The target is Activator of Hsp90 ATPase homologue 1/2-like C-terminal domain-containing protein.

Target sequence: MTTNTLIAELRKQEIIMTRVFDTPRELVFDVYTDPDRIPLWWGPKILTTTVDQMDVRPGGIWRLIQHDPDGNEYGFHGVYHAVEPPERFVYTFEFEGMPGHVLLETVTFDERDGRTKMTVQSVFQSVEDRDGMLASMVDAGADEIWDRFAELLQAIHTA

Starting minibinder sequence: SEFSKLLKAIEKIAKKHDSPSGYFRLAYALRFGSEEAAKRFVERAKNLSSEEYKKFIKELAEKR

Structure prediction before any mutation:
Amino acid sequence: MTTNTLIAELRKQEIIMTRVFDTPRELVFDVYTDPDRIPLWWGPKILTTTVDQMDVRPGGIWRLIQHDPDGNEYGFHGVYHAVEPPERFVYTFEFEGMPGHVLLETVTFDERDGRTKMTVQSVFQSVEDRDGMLASMVDAGADEIWDRFAELLQAIHTA
Amino acid sequence: SEFSKLLKAIEKIAKKHDSPSGYFRLAYALRFGSEEAAKRFVERAKNLSSEEYKKFIKELAEKR
Repeated sequence: MTTNTLIAELRKQEIIMTRVFDTPRELVFDVYTDPDRIPLWWGPKILTTTVDQMDVRPGGIWRLIQHDPDGNEYGFHGVYHAVEPPERFVYTFEFEGMPGHVLLETVTFDERDGRTKMTVQSVFQSVEDRDGMLASMVDAGADEIWDRFAELLQAIHTA
Repeated sequence: SEFSKLLKAIEKIAKKHDSPSGYFRLAYALRFGSEEAAKRFVERAKNLSSEEYKKFIKELAEKR
């Protein structure tokens, strides 16, 4: 099952997204937090993603850099606040093109019958920030990044 | 490349309206990217006034 569910109540500064993967949650957690695998799934295939820093522990800093085909650079960074394998982690997220607009993401994994339900709760500083992100998600259609992630999980699991 | 041009166009739109929504659109394209969605956004937003842009973003966010 690859259907995404998205909940965004009016006047709340949050978005909740769920996705089910056909692999155990320990694998999902390991792939999500593995810096060597980030370039394989984090972002659309047309971009190149590299890891500048990814210290997966409470207080650890992460920073990812994307390059477009013309060589332009776009940075993202944040801080991990909780890392509780295999079920939960919490980090801040900031796009460097928009400094000072930080969101908090809580990711949880619930496993049943060898499948993992991932829940991502994103909390924004304002309804305006939330609406900006939500508008982008609704307009975009199919979510390439989670399909890439699911394909990677399956390849590892079947190997 | 065409996608790189679309990213620059989104950045220009974000600067024009000086609002979080355009920059979140850029961040989303970089993280979750659909070239078709980026093209659609640019075509719909490139000539909007700030008032029209605000309405456009609100309507998209409420479409759920």

All structures and binding outcomes here are computational predictions, and none has been measured.

## Variant 1

We begin with K8H+P20D+L30N+G33D, which is predicted to bind far more weakly than the starting design, our incumbent. No reliable pose emerges, so we reason from the old contacts. Binder Leu30, in helix 2, sits among target Leu47, Tyr74, Phe76 and Phe95, a poor setting for polar asparagine. Binder Pro20 lies against target Glu128 and Asp129, which could repel aspartate. Either could hurt, but neither edit is isolated.

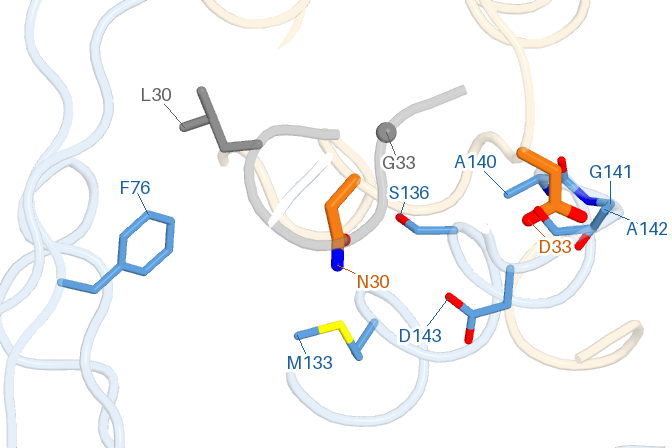
L30N and G33D laid onto the earlier pose near target Phe76, Ala140 and Asp143, with old side chains gray, new ones orange and target residues blue. These views use one predicted model apiece and draw its polar contacts as dashes; a bond that most other predictions lack is treated as absent in the text.

## Variant 2

F3L leaves predicted binding about the same. In helix 1, binder Phe3 rests on target Ile46 and Leu47. Leucine keeps both contacts and also reaches target Pro69, suggesting that this greasy patch does not require an aromatic ring. The incumbent stays.

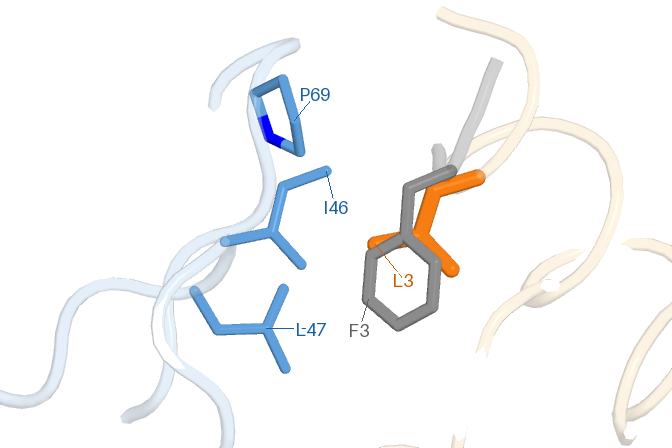
F3L beside target Ile46, Leu47 and Pro69.

## Variant 3

With L30I, predicted binding is essentially unchanged. Isoleucine fills the same hydrophobic site as leucine and preserves the backbone hydrogen bond to target Gln66, although neighboring binder Arg31 loses its salt bridge to target Glu105. The site apparently tolerates different branching at the same size. We keep Leu30.

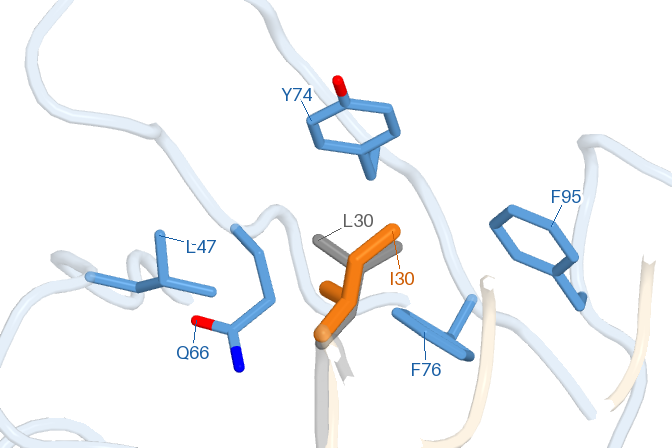
L30I among target Leu47, Gln66, Tyr74, Phe76 and Phe95.

## Variant 4

F24E is predicted to bind more tightly. Binder Phe24, in helix 2, lies against target Met98, Phe124, Asp129, Gly132 and Met133. Glutamate keeps the methionines and the glycine, presumably through its methylene groups, but gives up Phe124 and brings a negative charge close to Asp129. That looks unfavorable, so these contacts do not explain the gain. This variant becomes the incumbent.

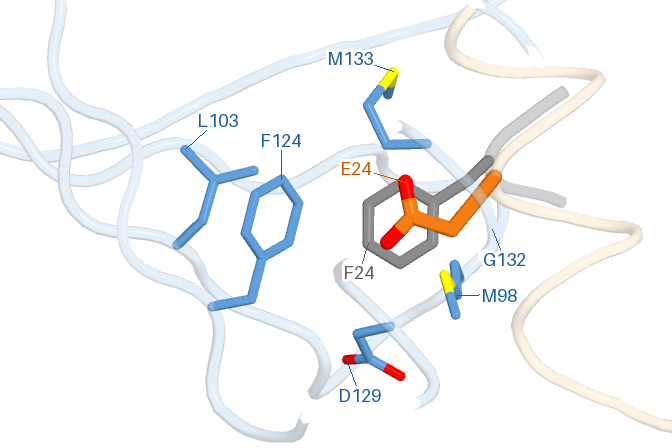
F24E with target Met98, Phe124, Asp129 and Met133.

## Variant 5

For S4H, the prediction is weaker binding. Binder Ser4, early in helix 1, hydrogen-bonds to target Asp68 and the backbone of Asp70. Histidine trades these for a different bond to Asp70, while binder Ser1 loses its hold on target Pro69 and Asp70. A small hydroxyl probably fits this acidic loop better than a ring. Ser4 stays.

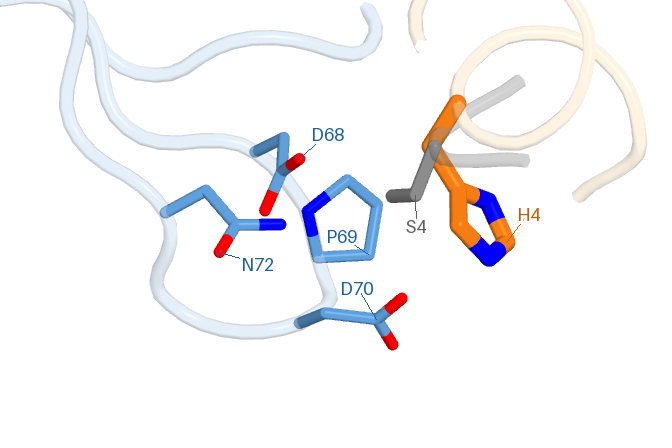
S4H at target Asp68, Pro69 and Asp70.

## Variant 6

S4F+K8F+S19A+L60K is predicted to bind much more weakly, and its pose is uncertain. Phenylalanine cannot make the side-chain hydrogen bonds of binder Ser4. In helix 4, lysine puts a charge where binder Leu60 meets nonpolar target Ala135. The other replaced residues had little or no target contact. Position 4 is a suspect, given the histidine result, but that is an inference. The incumbent holds.

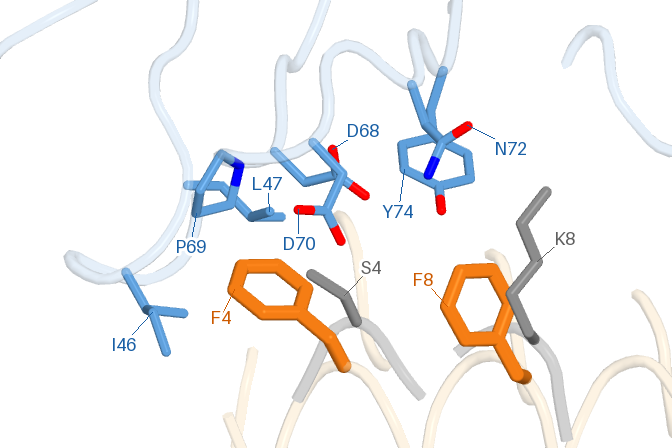
S4F and K8F near target Asp68, Asp70, Asn72 and Tyr74.

## Variant 7

Next comes R25A, with tighter predicted binding. Binder Arg25, in helix 2, leans on target Ser136, which alanine only grazes. Elsewhere, binder Phe32 gains contact with target Asp143, and binder Arg40 forms a salt bridge with target Asp139. Removing a long, flexible side chain may let the helix settle against the target. We carry Ala25 forward alongside Glu24.

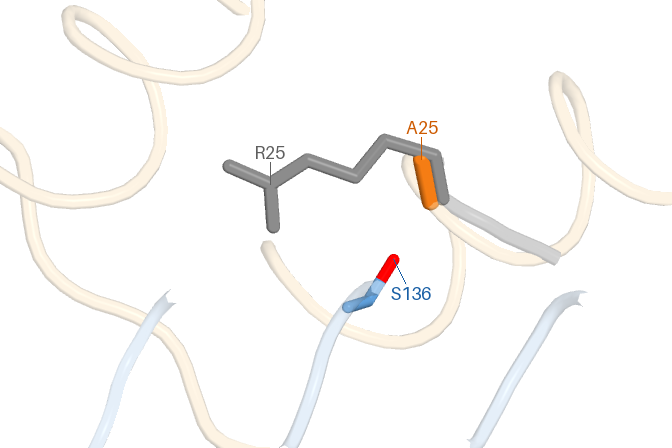
R25A opposite target Ser136.

## Variant 8

F41Y makes no appreciable difference to predicted binding. Binder residue 41, in helix 3, just brushes target Asp139 with either ring. The added hydroxyl makes no hydrogen bond to the target, which fits a position at the edge of the interface. The incumbent is unchanged.

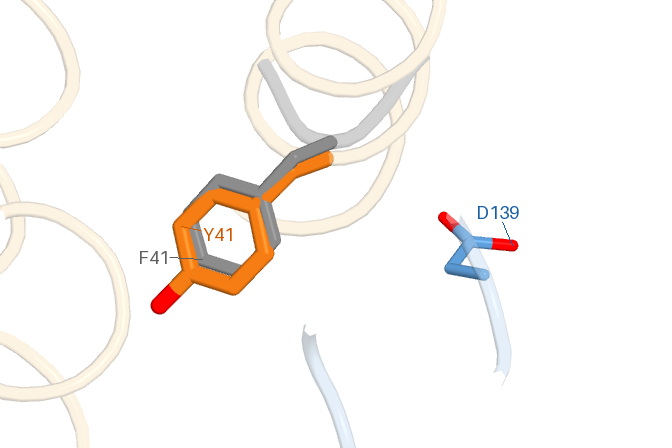
F41Y near target Asp139.

## Variant 9

Predicted binding is far weaker for L7V+Y23W+E24S+L30A, with no dependable pose to inspect. Binder Leu7 and Leu30 both contact target Tyr74, so shortening them together probably leaves that hydrophobic surface poorly covered. Binder residues 23 and 24, both against target Met98, change too, and we cannot apportion the loss. None of these edits is kept.

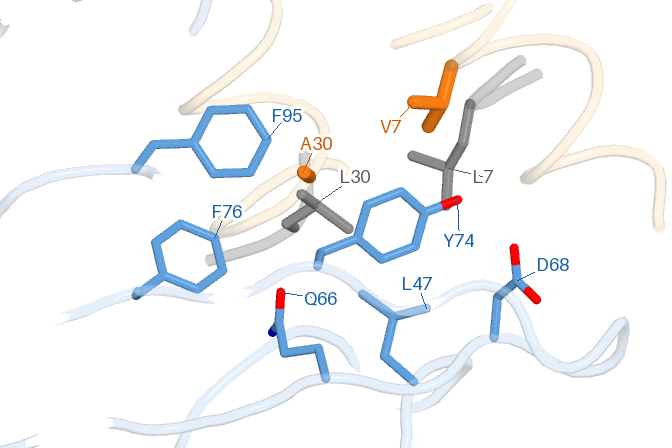
L30A and L7V with target Leu47, Tyr74, Phe76 and Phe95.

## Variant 10

F3I+E24S+R31Y+R64F is predicted to bind far more weakly. Binder Arg31, in helix 2, lies against target Trp42 and Phe93 while its charged tip engages target Tyr91 and Glu105. Tyrosine retains the aromatic contacts but loses the hydrogen bond and salt bridge, a plausible cost. Binder Ser24 also leaves the target methionines, and Ile3 lets go of target Leu47. Binder Phe64 finds nonpolar partners at the chain's end, evidently without compensating. We stay with the incumbent.

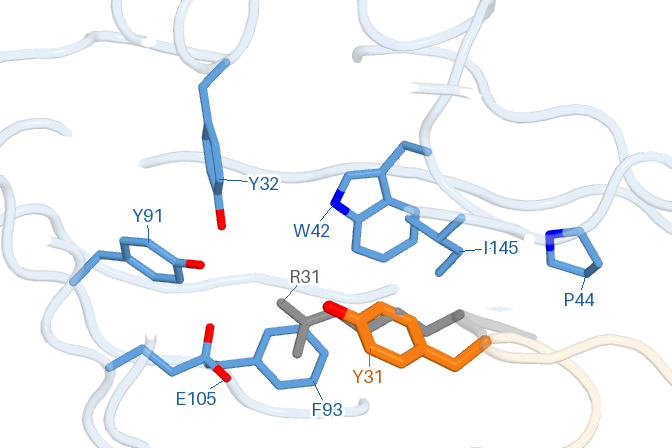
R31Y among target Trp42, Tyr91, Phe93, Glu105 and Ile145.

## Variant 11

The model has S34T binding more weakly. Binder Ser34, in the loop after helix 2, has no persistent target contact, and threonine only skims target Glu144. However, binder Phe32 loses its backbone hydrogen bond to Glu144 and its contact with target Asp143, and binder Leu30 leaves target Leu47. The branched side chain may disturb the turn that positions them. Ser34 remains.

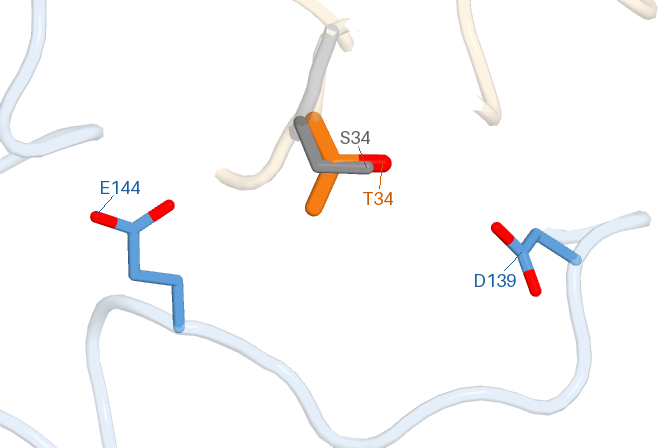
S34T near target Asp139 and Glu144.

## Variant 12

F3Y+E24H+A27Y+L30M gives much weaker predicted binding. In helix 2, binder Ala27 sits against target Phe95, and tyrosine there extends to target Phe76, Phe93 and Met133. Meanwhile, binder Met30 loses Phe95, and binder Tyr28 and Arg31 lose hydrogen bonds to target Asp143 and Tyr91. Binder residues 3 and 24 keep their neighbors. The large ring may crowd the helix despite its added contacts, though it is not tested alone. The incumbent stands.

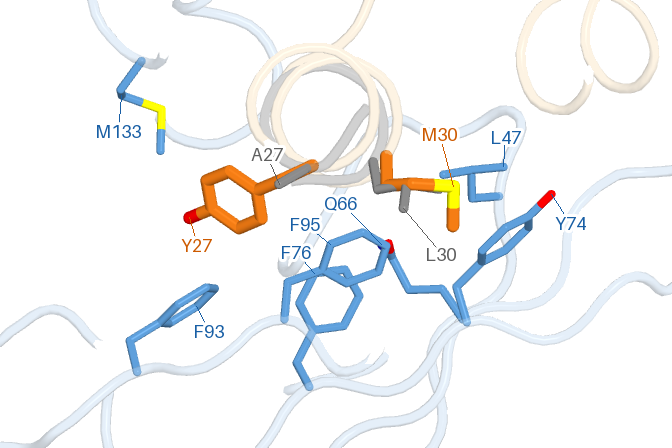
L30M and A27Y against target Tyr74, Phe76, Phe93, Phe95 and Met133.

## Variant 13

S21A+A38T+F41Y+R44K is predicted to bind more tightly. In helix 3, binder Lys44 preserves arginine's salt bridge to target Asp139, Tyr41 now also brushes target Ser136, and Thr38, like the alanine before it, makes no lasting contact. In helix 2, binder Ala21 grazes target Gly132 as serine did, and Arg31 loses its bond to target Tyr91. The contacts offer no clear explanation, and F41Y alone was neutral earlier. The whole set passes into the new incumbent.

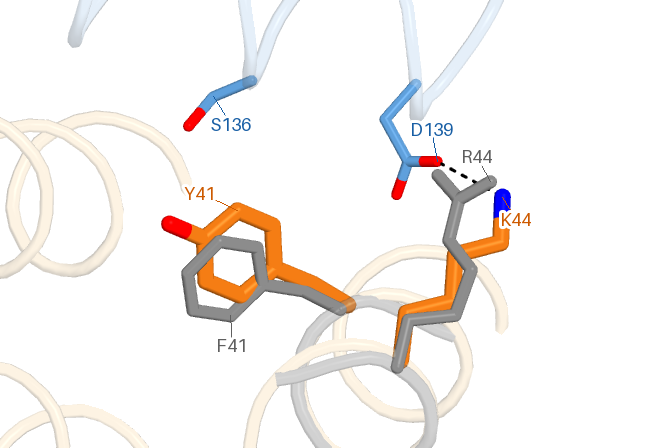
R44K and F41Y facing target Ser136 and Asp139.

## Variant 14

With L7I+Y23F+A61K+E62K, the design is predicted to bind far more weakly. Binder residues 7 and 23 keep their partners, target Tyr74 and Met98. In helix 4, binder Lys61 touches target Asp131 without forming a salt bridge, and Lys62 loses glutamate's contact with target Leu10. At the other end, binder Ser1 and Ser4 lose their hydrogen bonds to the target's Asp68–Asp70 loop. That may contribute, but we cannot say which edit causes it. We retain the incumbent.

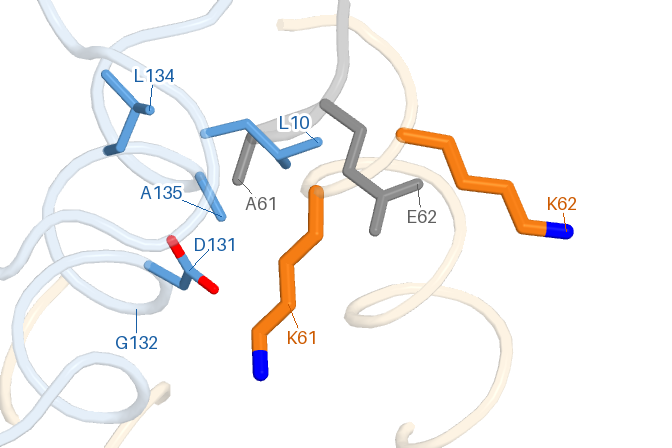
A61K and E62K near target Leu10, Asp131 and Ala135.

## Variant 15

P20F+L30F+K44F+R64K is expected to bind much more weakly, and yields no trustworthy pose. Phenylalanine at binder position 44 cannot form the salt bridge to target Asp139. At position 30 it may overfill a site that accepts leucine and isoleucine, and at position 20 it puts a bulky ring beside target Glu128 and Asp129. These remain possibilities, and no edit is adopted.

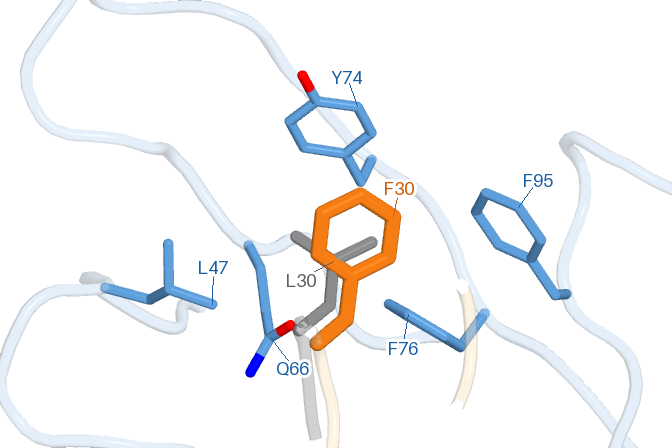
L30F amid target Leu47, Tyr74, Phe76 and Phe95.

## Variant 16

For E24F+A25Y+Y41F+K44R, predicted binding is far weaker. Binder Phe24 regains target Phe124, Tyr25 hydrogen-bonds to target Asp139, and Arg44 keeps the salt bridge there. Yet binder Tyr28 loses target Ala140, and binder Ile57 loses target Ala135. Bulk at positions 24 and 25 may shift the binder on this surface, consistent with the earlier single edits, although positions 41 and 44 change too. The incumbent stays.

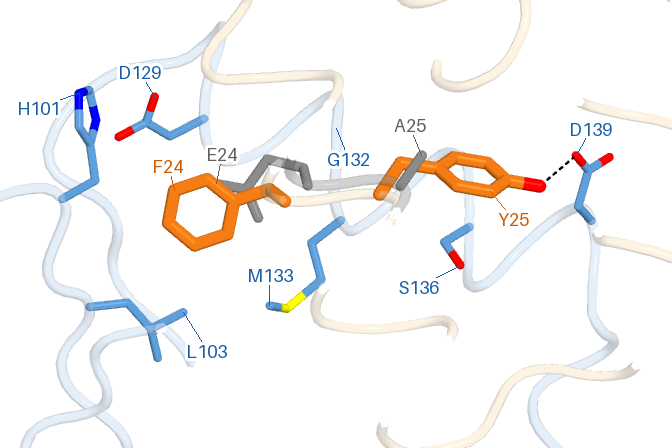
E24F and A25Y with target His101, Asp129, Met133, Ser136 and Asp139.

## What the predictions favor

The best design is variant 13, carrying S21A+F24E+R25A+A38T+F41Y+R44K. It has a confidently modelled interface and is predicted to bind far more tightly than the start.

Final sequence: SEFSKLLKAIEKIAKKHDSPAGYEALAYALRFGSEEATKRYVEKAKNLSSEEYKKFIKELAEKR

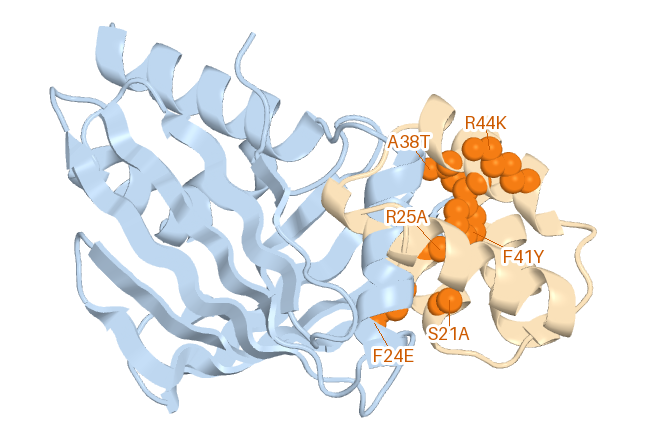
The whole final complex, with the target pale blue, the binder pale orange and side chains that differ from the start as orange spheres.

Binder helix 2 carries the center of the interface. The predictions favor leucine or isoleucine at position 30, against the target's hydrophobic cluster around Tyr74, Phe76 and Phe95. The best design also keeps a small Ala27 against target Phe95, and Arg31 reaching past target Trp42 and Phe93 to Glu105, though these were only changed in combinations. Binder Tyr28 and Phe32, never edited, cover target Met133, Met137 and Ile145. Glutamate is favored over phenylalanine at binder position 24, for unclear reasons, and alanine over arginine at 25.

Around this center, the predictions favor phenylalanine or leucine at binder position 3 for target Ile46 and Leu47, and serine at 4 for the target's acidic loop. A positive charge at 44 supplies a salt bridge to target Asp139.

They argue against histidine at binder position 4, threonine at 34, and combinations that change the size or polarity of residue 30. They also caution against adding bulk simply to touch more of the target, since both single edits that tighten predicted binding give up contact at the edited position.